# Side-chain swaps in a nanobody against a Streptomyces ESAT-6-like protein

The starting design is a nanobody (VHH) modelled against a helical surface of an ESAT-6-like protein from Streptomyces. All structures and binding effects described here are computed, and none has been measured.

Target sequence, possibly a single domain of the protein: MAQGNDGVMLVTYSSLEQAASTIEKQAQRLDQTLEDLQSKIRSVSATFEGDAKTAADAAHKKWDNETRQIHNALKGIARAVREAGPAYQAGDKKAAGNF

Starting nanobody: QVQLQESGGGLVQAGGSLRLSCAASGSDINFYLMGWYRQAPGKQRELVAHSNNIGITVYADSVKGRFTISRDNAKNTVYLQMNSLKPEDTAVYYCNAEEFGRGGRDLEYWGQGTQVTVSS

Predicted starting complex, target first:
């Protein structure tokens, strides 16, 4: 539990950086897991022919687009969390100078 | 890969409004964190606003409540609506697209910049 209210911005800054770092780590883990799974699915679909191959190719394209968007959404959330911190916003230099 | 073309800058009186546009081509804005930055002479470039592909927006404190970033995915375009303009908003405004690389290598793309001048 965070403590102290004389440095609310200072305490929340540390927690925001930790949260952003955690989100980034989980985004990287998820991305790797999705790539590994897609690779296993490609090994299976490599034997597909005709309509099945056409469907598998379309699904892999959609997979690529969706996973790329998920990755960037998560990293964008981490960026937004960091930018909520007081050091990035110009109005909080008073708090940093007094502690 | 993505090309960004800005428009809408100009000279405006204090208290006035402008809308900047950033048309993207070559790639879909849904792959990027789209943003607006500005740089006044002799100052460091600073974030004004950005919007991610799921609608999360961030604003600099100095523009919050006056500026609104928005996306039009059908036109592949990002806007910055600037209201209640002040002389301190005078700067070159840049559109930015950032893609977070899957191998940890981030890519950034910038527009050419558009001048916004706010007179007293």
């Amino acid at each position: 539990m965070a403590q102290g209210n004389d440095g609310v911005m200072l305490v929340t800054y540390s927690s925001l950086e930790q949260a952003a770092s955690t989100i980034e780590k989980q985004a990287q883990r998820l991305d790797q897991t999705l790539e590994d799974l897609q690779s296993k699915i490609r090994s299976v679909s490599a034997t597909f022919e005709g309509d099945a191959k056409t469907a598998a190719d379309a699904a892999h394209k959609k997979w690529d687009n969706e996973t790329r968007q998920i990755h960037n959404a998560l990293k964008g959330i981490a960026r937004a969390v960091r930018e909520a911190g007081p050091a990035y916003q110009a109005g909080d230099k008073k708090a940093a100078g007094n502690f | 890969q993505v090309q960004l073309q800005e428009s809408g800058g100009g000279l405006v009186q204090a208290g006035g409004s402008l809308r900047l546009s950033c048309a993207a081509s070559g790639s879909d804005i849904n792959f990027y964190l789209m943003g607006w930055y500005r740089q006044a002479p002799g100052k460091q470039r600073e974030l004004v606003a950005h919007s991610n592909n799921i609608g999360i927006t961030v604003y600099a404190d100095s523009v919050k409540g006056r500026f609104t970033i928005s996306r039009d995915n059908a036109k592949n375009t990002v806007y910055l609506q600037m209201n209640s303009l002040k002389p301190e908003d005078t700067a070159v405004y840049y559109c930015n697209a950032e893609e977070f690389g899957r191998g940890g290598r981030d890519l950034e793309y910038w527009g050419q910049g558009t001048q916004v001048t706010v007179s007293s």

Residues are numbered sequentially along each chain, without an antibody numbering scheme. All three binding loops meet the target. CDR1 rests against Asn65, Arg68, Gln69 and Arg79, while CDR2 covers the stretch from Gln69 to Glu83. CDR3 runs from Thr67 to Arg79 and also reaches Asp31 and Glu35. Each mutant is compared with the working design, the best one up to that point.

(1) E99N changes the CDR3 glutamate that forms a salt bridge with the target's Arg68. The mutant is predicted to bind far worse. It has no reliable pose, and the likely cause is that a shorter, neutral amide cannot replace the charge pairing.

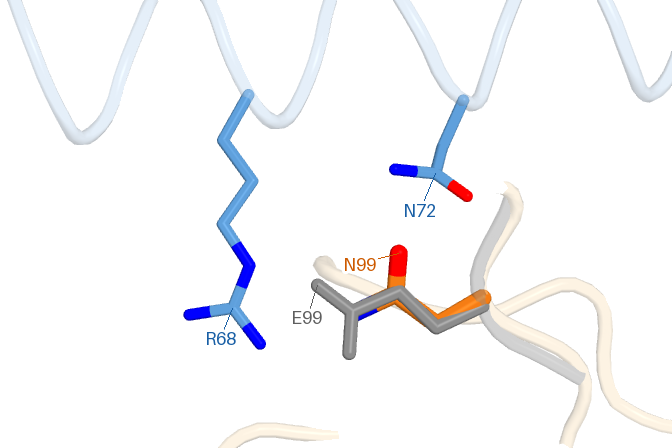
E99N overlaid on the earlier design's pose near Arg68 and Asn72, with the old side chain gray, the new one orange and target residues blue. The close-ups each come from a single predicted structure, whose polar contacts are dashed; the text counts only contacts that most of the models share.

(2) In CDR2, I54R replaces an isoleucine that lies against the target's Ala73 and Ile77. This swap is predicted to be strongly deleterious. No dependable complex emerges, plausibly because a long, charged side chain suits this small nonpolar patch poorly.

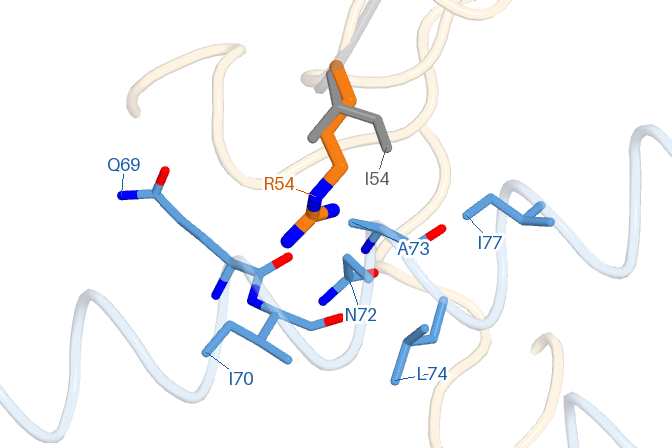
I54R overlaid on the earlier pose, with target residues including Gln69, Ala73 and Ile77.

(3) R102L alters a CDR3 arginine that forms salt bridges with the target's Asp31 and Glu35, rests against Asp31 and hydrogen-bonds to Thr67. The mutant underperforms in silico. Its placement is uncertain, but leucine has neither the charge nor the hydrogen-bond donors that this acidic site appears to need.

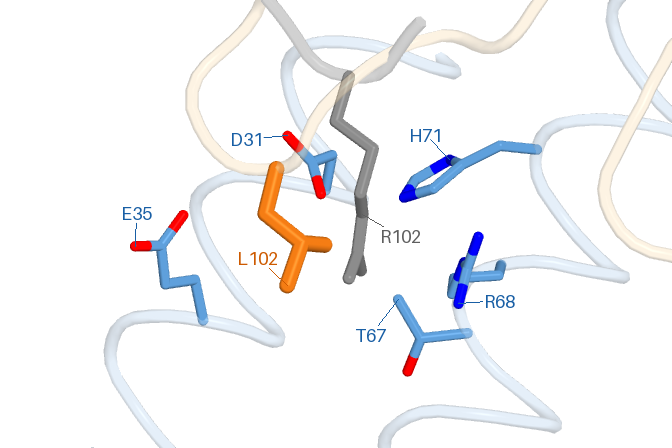
R102L beside the target's Asp31, Glu35, Thr67, Arg68 and His71.

(4) I56Q puts an amide in place of a CDR2 isoleucine that contacts the target's Ile77. The swap is predicted to be neutral and is not kept. Gln56 only grazes Gly76, Ile77 and Ala80, and the binder's Val58 loses its contact with Ala80. The packing here may therefore contribute little.

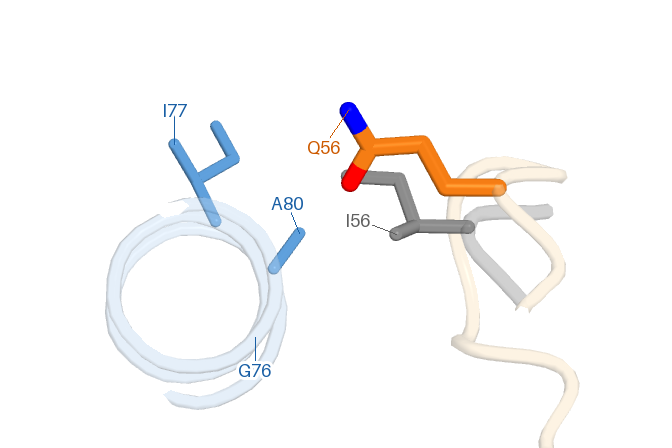
I56Q beside the target's Gly76, Ile77 and Ala80.

(5) E99Y exchanges the CDR3 glutamate paired with the target's Arg68 for an aromatic residue. It is expected to reduce affinity, though less severely than E99N. The pose is unresolved. Tyrosine can stack against arginine, but that apparently does not make up for the missing negative charge.

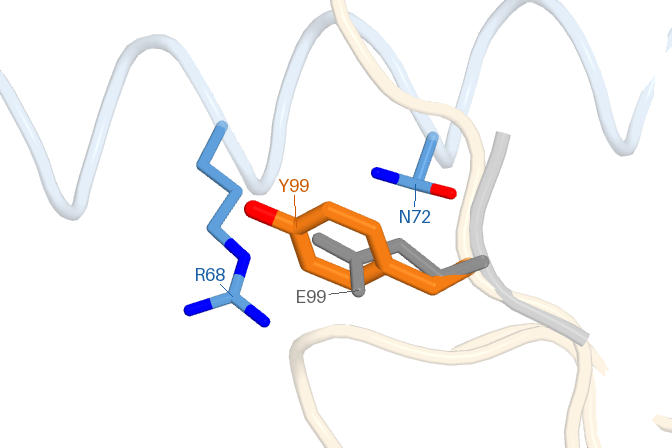
E99Y overlaid on the earlier pose near the target's Arg68 and Asn72.

(6) N53H changes a CDR2 asparagine that hydrogen-bonds to the backbone of the target's Gln69 and sits against Ala73. The swap is predicted to be very harmful. The mutant cannot be placed with confidence, perhaps because a ring cannot reproduce the amide's geometry so close to the helix.

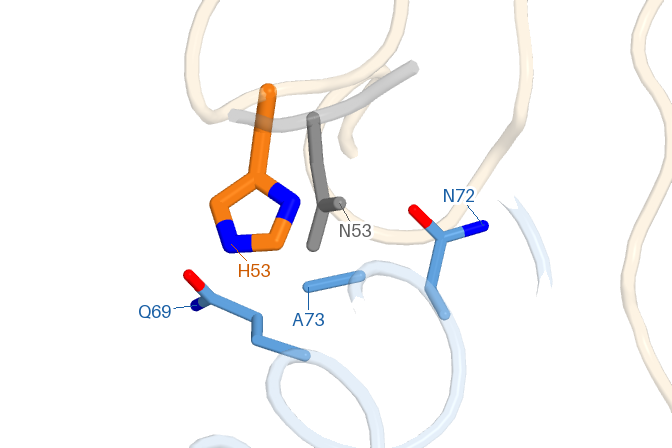
N53H beside the target's Gln69, Asn72 and Ala73.

(7) S27K lengthens a CDR1 serine that only brushes the target's Arg68. The mutant is predicted to bind worse, and its pose is uncertain. So faint an original contact explains little, although repulsion between lysine and Arg68 is possible.

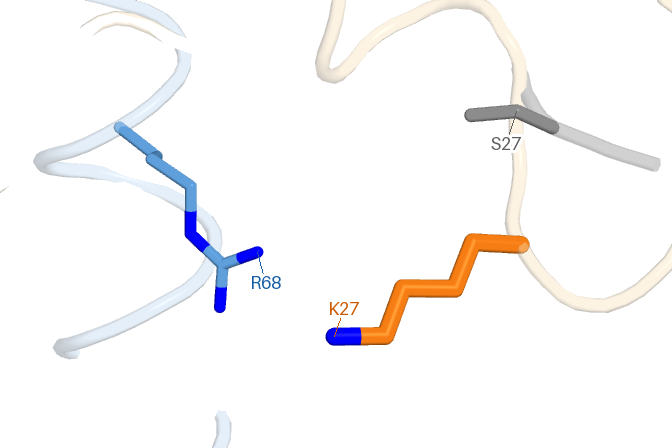
S27K beside the target's Arg68.

(8) H50G removes the CDR2 side chain that hydrogen-bonds to the target's Glu83. A large drop in affinity is expected. No trustworthy pose is found. Glycine gives up the hydrogen bond and may also loosen the strand that supports the loop.

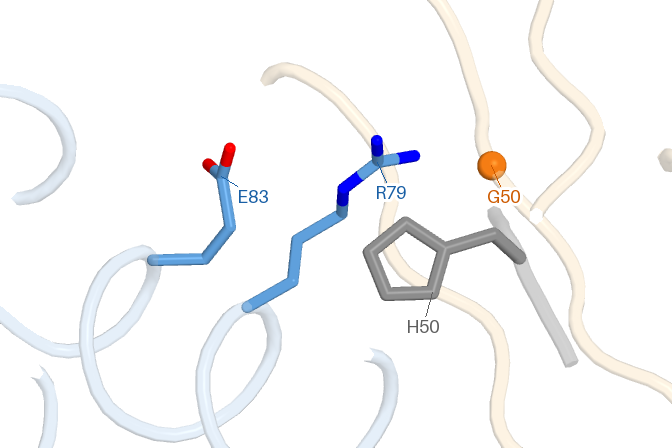
H50G beside the target's Arg79 and Glu83.

(9) In CDR1, F31E replaces a phenylalanine lying across the target's Asn65, Arg68 and Gln69. The mutant underperforms badly in silico and settles into no clear pose. Although glutamate could in principle pair with Arg68, the broad face of the ring probably serves this surface better.

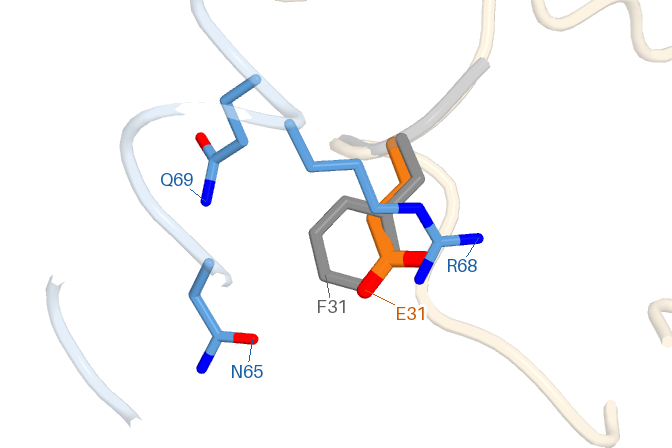
F31E overlaid on the earlier pose near the target's Asn65, Arg68 and Gln69.

(10) V58E introduces an acid at a CDR2 valine that contacts the target's Ala80. The swap is predicted to be deleterious. The binding mode is unresolved, but the new carboxylate would lie near the target's Glu83, where like charges may repel.

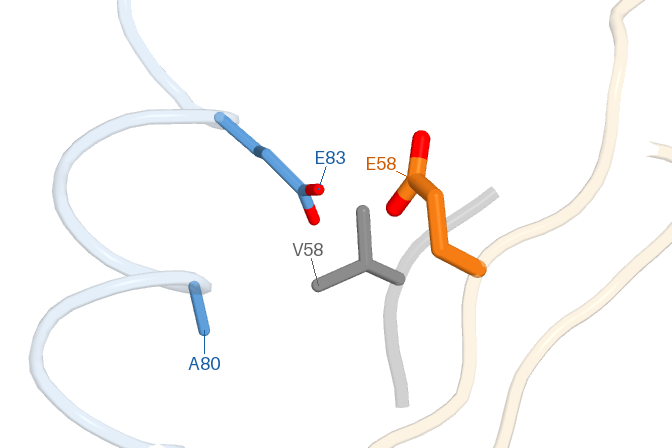
V58E beside the target's Ala80 and Glu83.

(11) R102N puts a small polar residue in place of the CDR3 arginine that engages the target's Asp31, Glu35 and Thr67. Binding is predicted to be much worse, again without a reliable pose. Together with R102L, this suggests that the site needs arginine's reach and positive charge, and that polarity alone is insufficient.

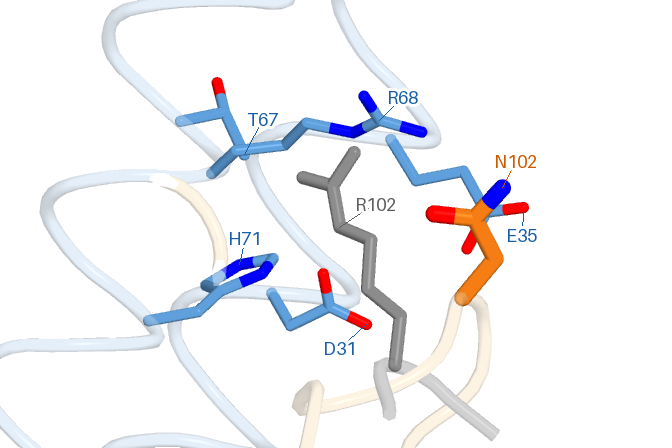
R102N beside the target's Asp31, Glu35, Thr67, Arg68 and His71.

(12) E99I substitutes a branched hydrocarbon for the CDR3 glutamate opposite the target's Arg68. The swap is predicted to be harmful, and no firm pose results. Amide, aromatic and aliphatic replacements all remove the charge, making the lost salt bridge the simplest shared explanation. The contacts do not show why asparagine fares worst.

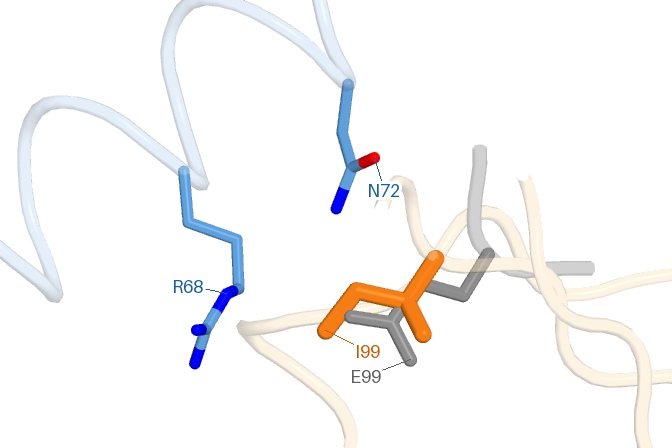
E99I beside the target's Arg68 and Asn72.

(13) F100R changes a CDR3 phenylalanine that covers the target's Asn72, Lys75, Gly76 and Arg79 and has a backbone hydrogen bond to Asn72. The mutant is expected to lose affinity. Its position is poorly defined. Arginine probably fills the space over Gly76 less well, and it brings positive charge between Lys75 and Arg79.

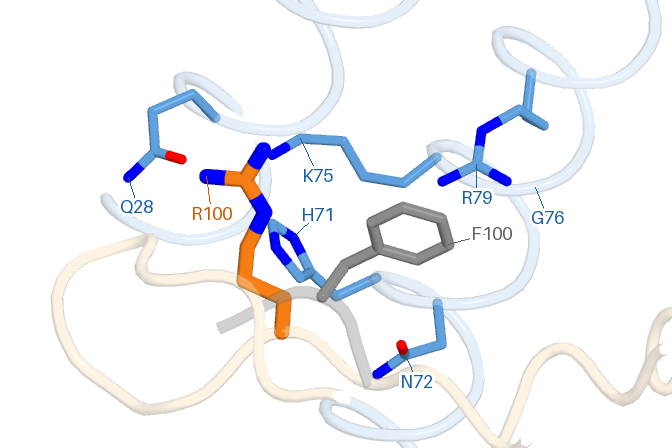
F100R overlaid on the earlier pose, with target residues including Asn72, Lys75, Gly76 and Arg79.

(14) G103R adds a side chain at a CDR3 glycine that has no steady contact with the target. The mutant outperforms the working design in silico and replaces it. Arg103 only skims the target's Gln28, Gln32 and Glu35, while the binder's Arg102 gains contact with Arg68. These light contacts leave the cause uncertain, but extra positive charge near the acidic patch, or a less flexible loop, may help.

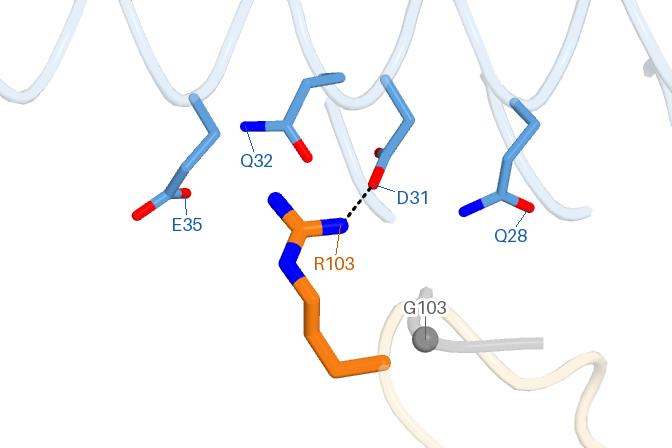
G103R beside the target's Gln28, Asp31, Gln32 and Glu35.

(15) N52T changes a CDR2 asparagine that makes only glancing contact with the target's Ala73, Gly76 and Ile77. The swap is predicted to be beneficial and joins G103R in the working design. Thr52 now sits against Gly76. Glycine leaves the helix surface open, and a compact, branched side chain probably fits there more snugly.

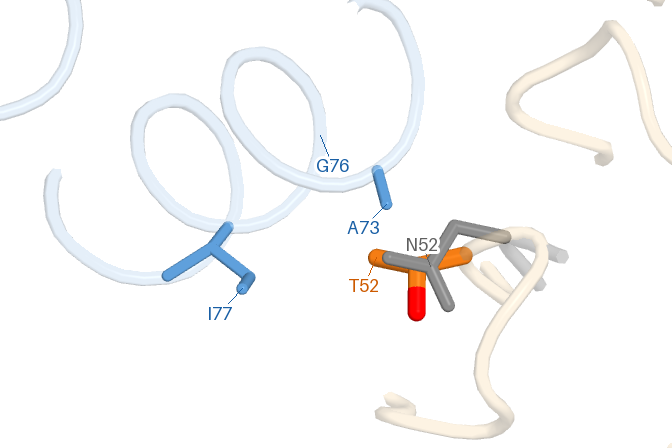
N52T beside the target's Ala73, Gly76 and Ile77.

(16) N53T makes the same substitution at the next CDR2 position, where asparagine now hydrogen-bonds to the target backbone at Gln69 and Ala73 and rests against Ala73. The mutant is predicted to bind worse and is set aside. Thr53 loses those bonds and hardly reaches Ala73. Contacts from the binder's Asn30 to Gln69 and from Arg102 to Arg68 also disappear. As with N53H, the result suggests that the asparagine amide helps seat the loops on the helix.

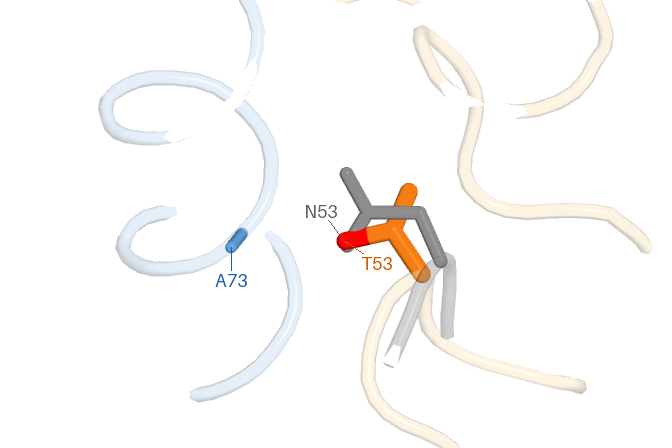
N53T near the target's Ala73, with the old binder overlaid on the new pose.

(17) V58T gives a hydroxyl to the CDR2 valine, which now contacts the target's Ala80 and Glu83. It is expected to enhance affinity and is carried forward with G103R and N52T. Thr58 keeps that packing and adds a hydrogen bond to Glu83. Threonine has nearly the shape of valine, so it likely preserves the fit while offering a donor to the acid that Glu58 may have repelled.

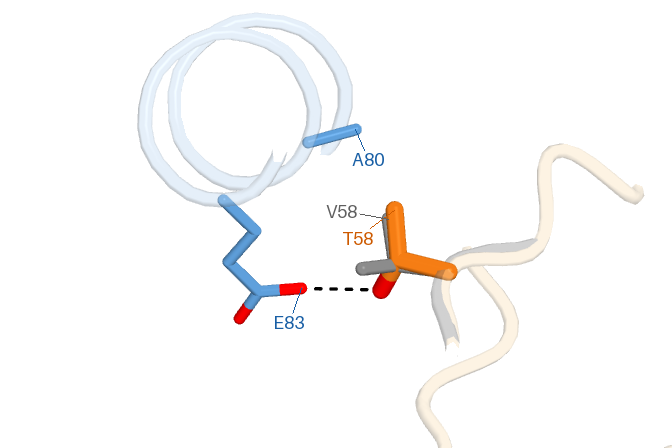
V58T beside the target's Ala80 and Glu83.

(18) L33W enlarges a CDR1 leucine that lies against the target's Arg79. The swap is predicted to be highly deleterious and is not kept. No credible pose is obtained. The bulky indole may crowd an area that the binder's Glu98 and Phe100 also use to reach Arg79.

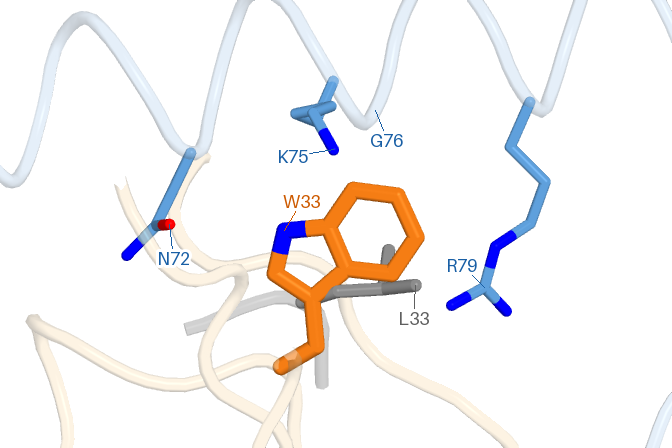
L33W beside the target's Asn72, Lys75, Gly76 and Arg79.

The best design overall carries N52T, V58T and G103R. It is predicted to bind far better than the start, and its interface is modelled with confidence.

Final nanobody: QVQLQESGGGLVQAGGSLRLSCAASGSDINFYLMGWYRQAPGKQRELVAHSTNIGITTYADSVKGRFTISRDNAKNTVYLQMNSLKPEDTAVYYCNAEEFGRRGRDLEYWGQGTQVTVSS

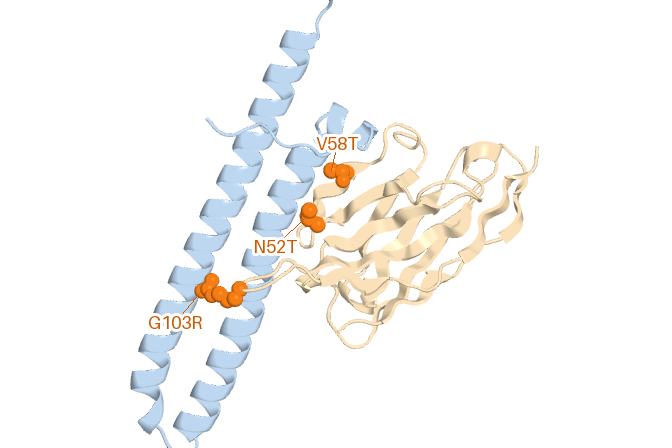
The whole final complex, with the target pale blue, the binder pale orange and the side chains that differ from the start as orange spheres.

In this final model, the binder's Arg103 forms salt bridges with Asp31 and Glu35. Arg102 keeps its bonds to Asp31 and Thr67 and gains a backbone hydrogen bond to Gln28. The binder's Tyr59 and framework Asp61 also make backbone hydrogen bonds to the target's Gln89. These changes appear in the combined design and cannot be assigned to one swap.

The predictions favor a binder that matches the target's charges locally. Arginines at binder positions 102 and 103 suit the Asp31 and Glu35 patch, and glutamate at 99 suits Arg68. Glu98 pairs with Arg79, though it remains untested. The target's Glu83 favors hydrogen-bond donors, supplied by His50 and Thr58.

Along the helix, the models favor a close fit: Phe31 over Asn65, Arg68 and Gln69, Phe100 and Thr52 over Gly76, Ile54 on Ala73 and Ile77, and Leu33 against Arg79. Asn53 is preferred for bonding to the target backbone, while position 56 tolerates glutamine. The predictions argue against removing the charge at 99 or 102, placing charge at 31, 54 or 100, and putting lysine at 27 or an acid at 58. They also disfavor glycine at 50, histidine or threonine at 53, and tryptophan's bulk at 33.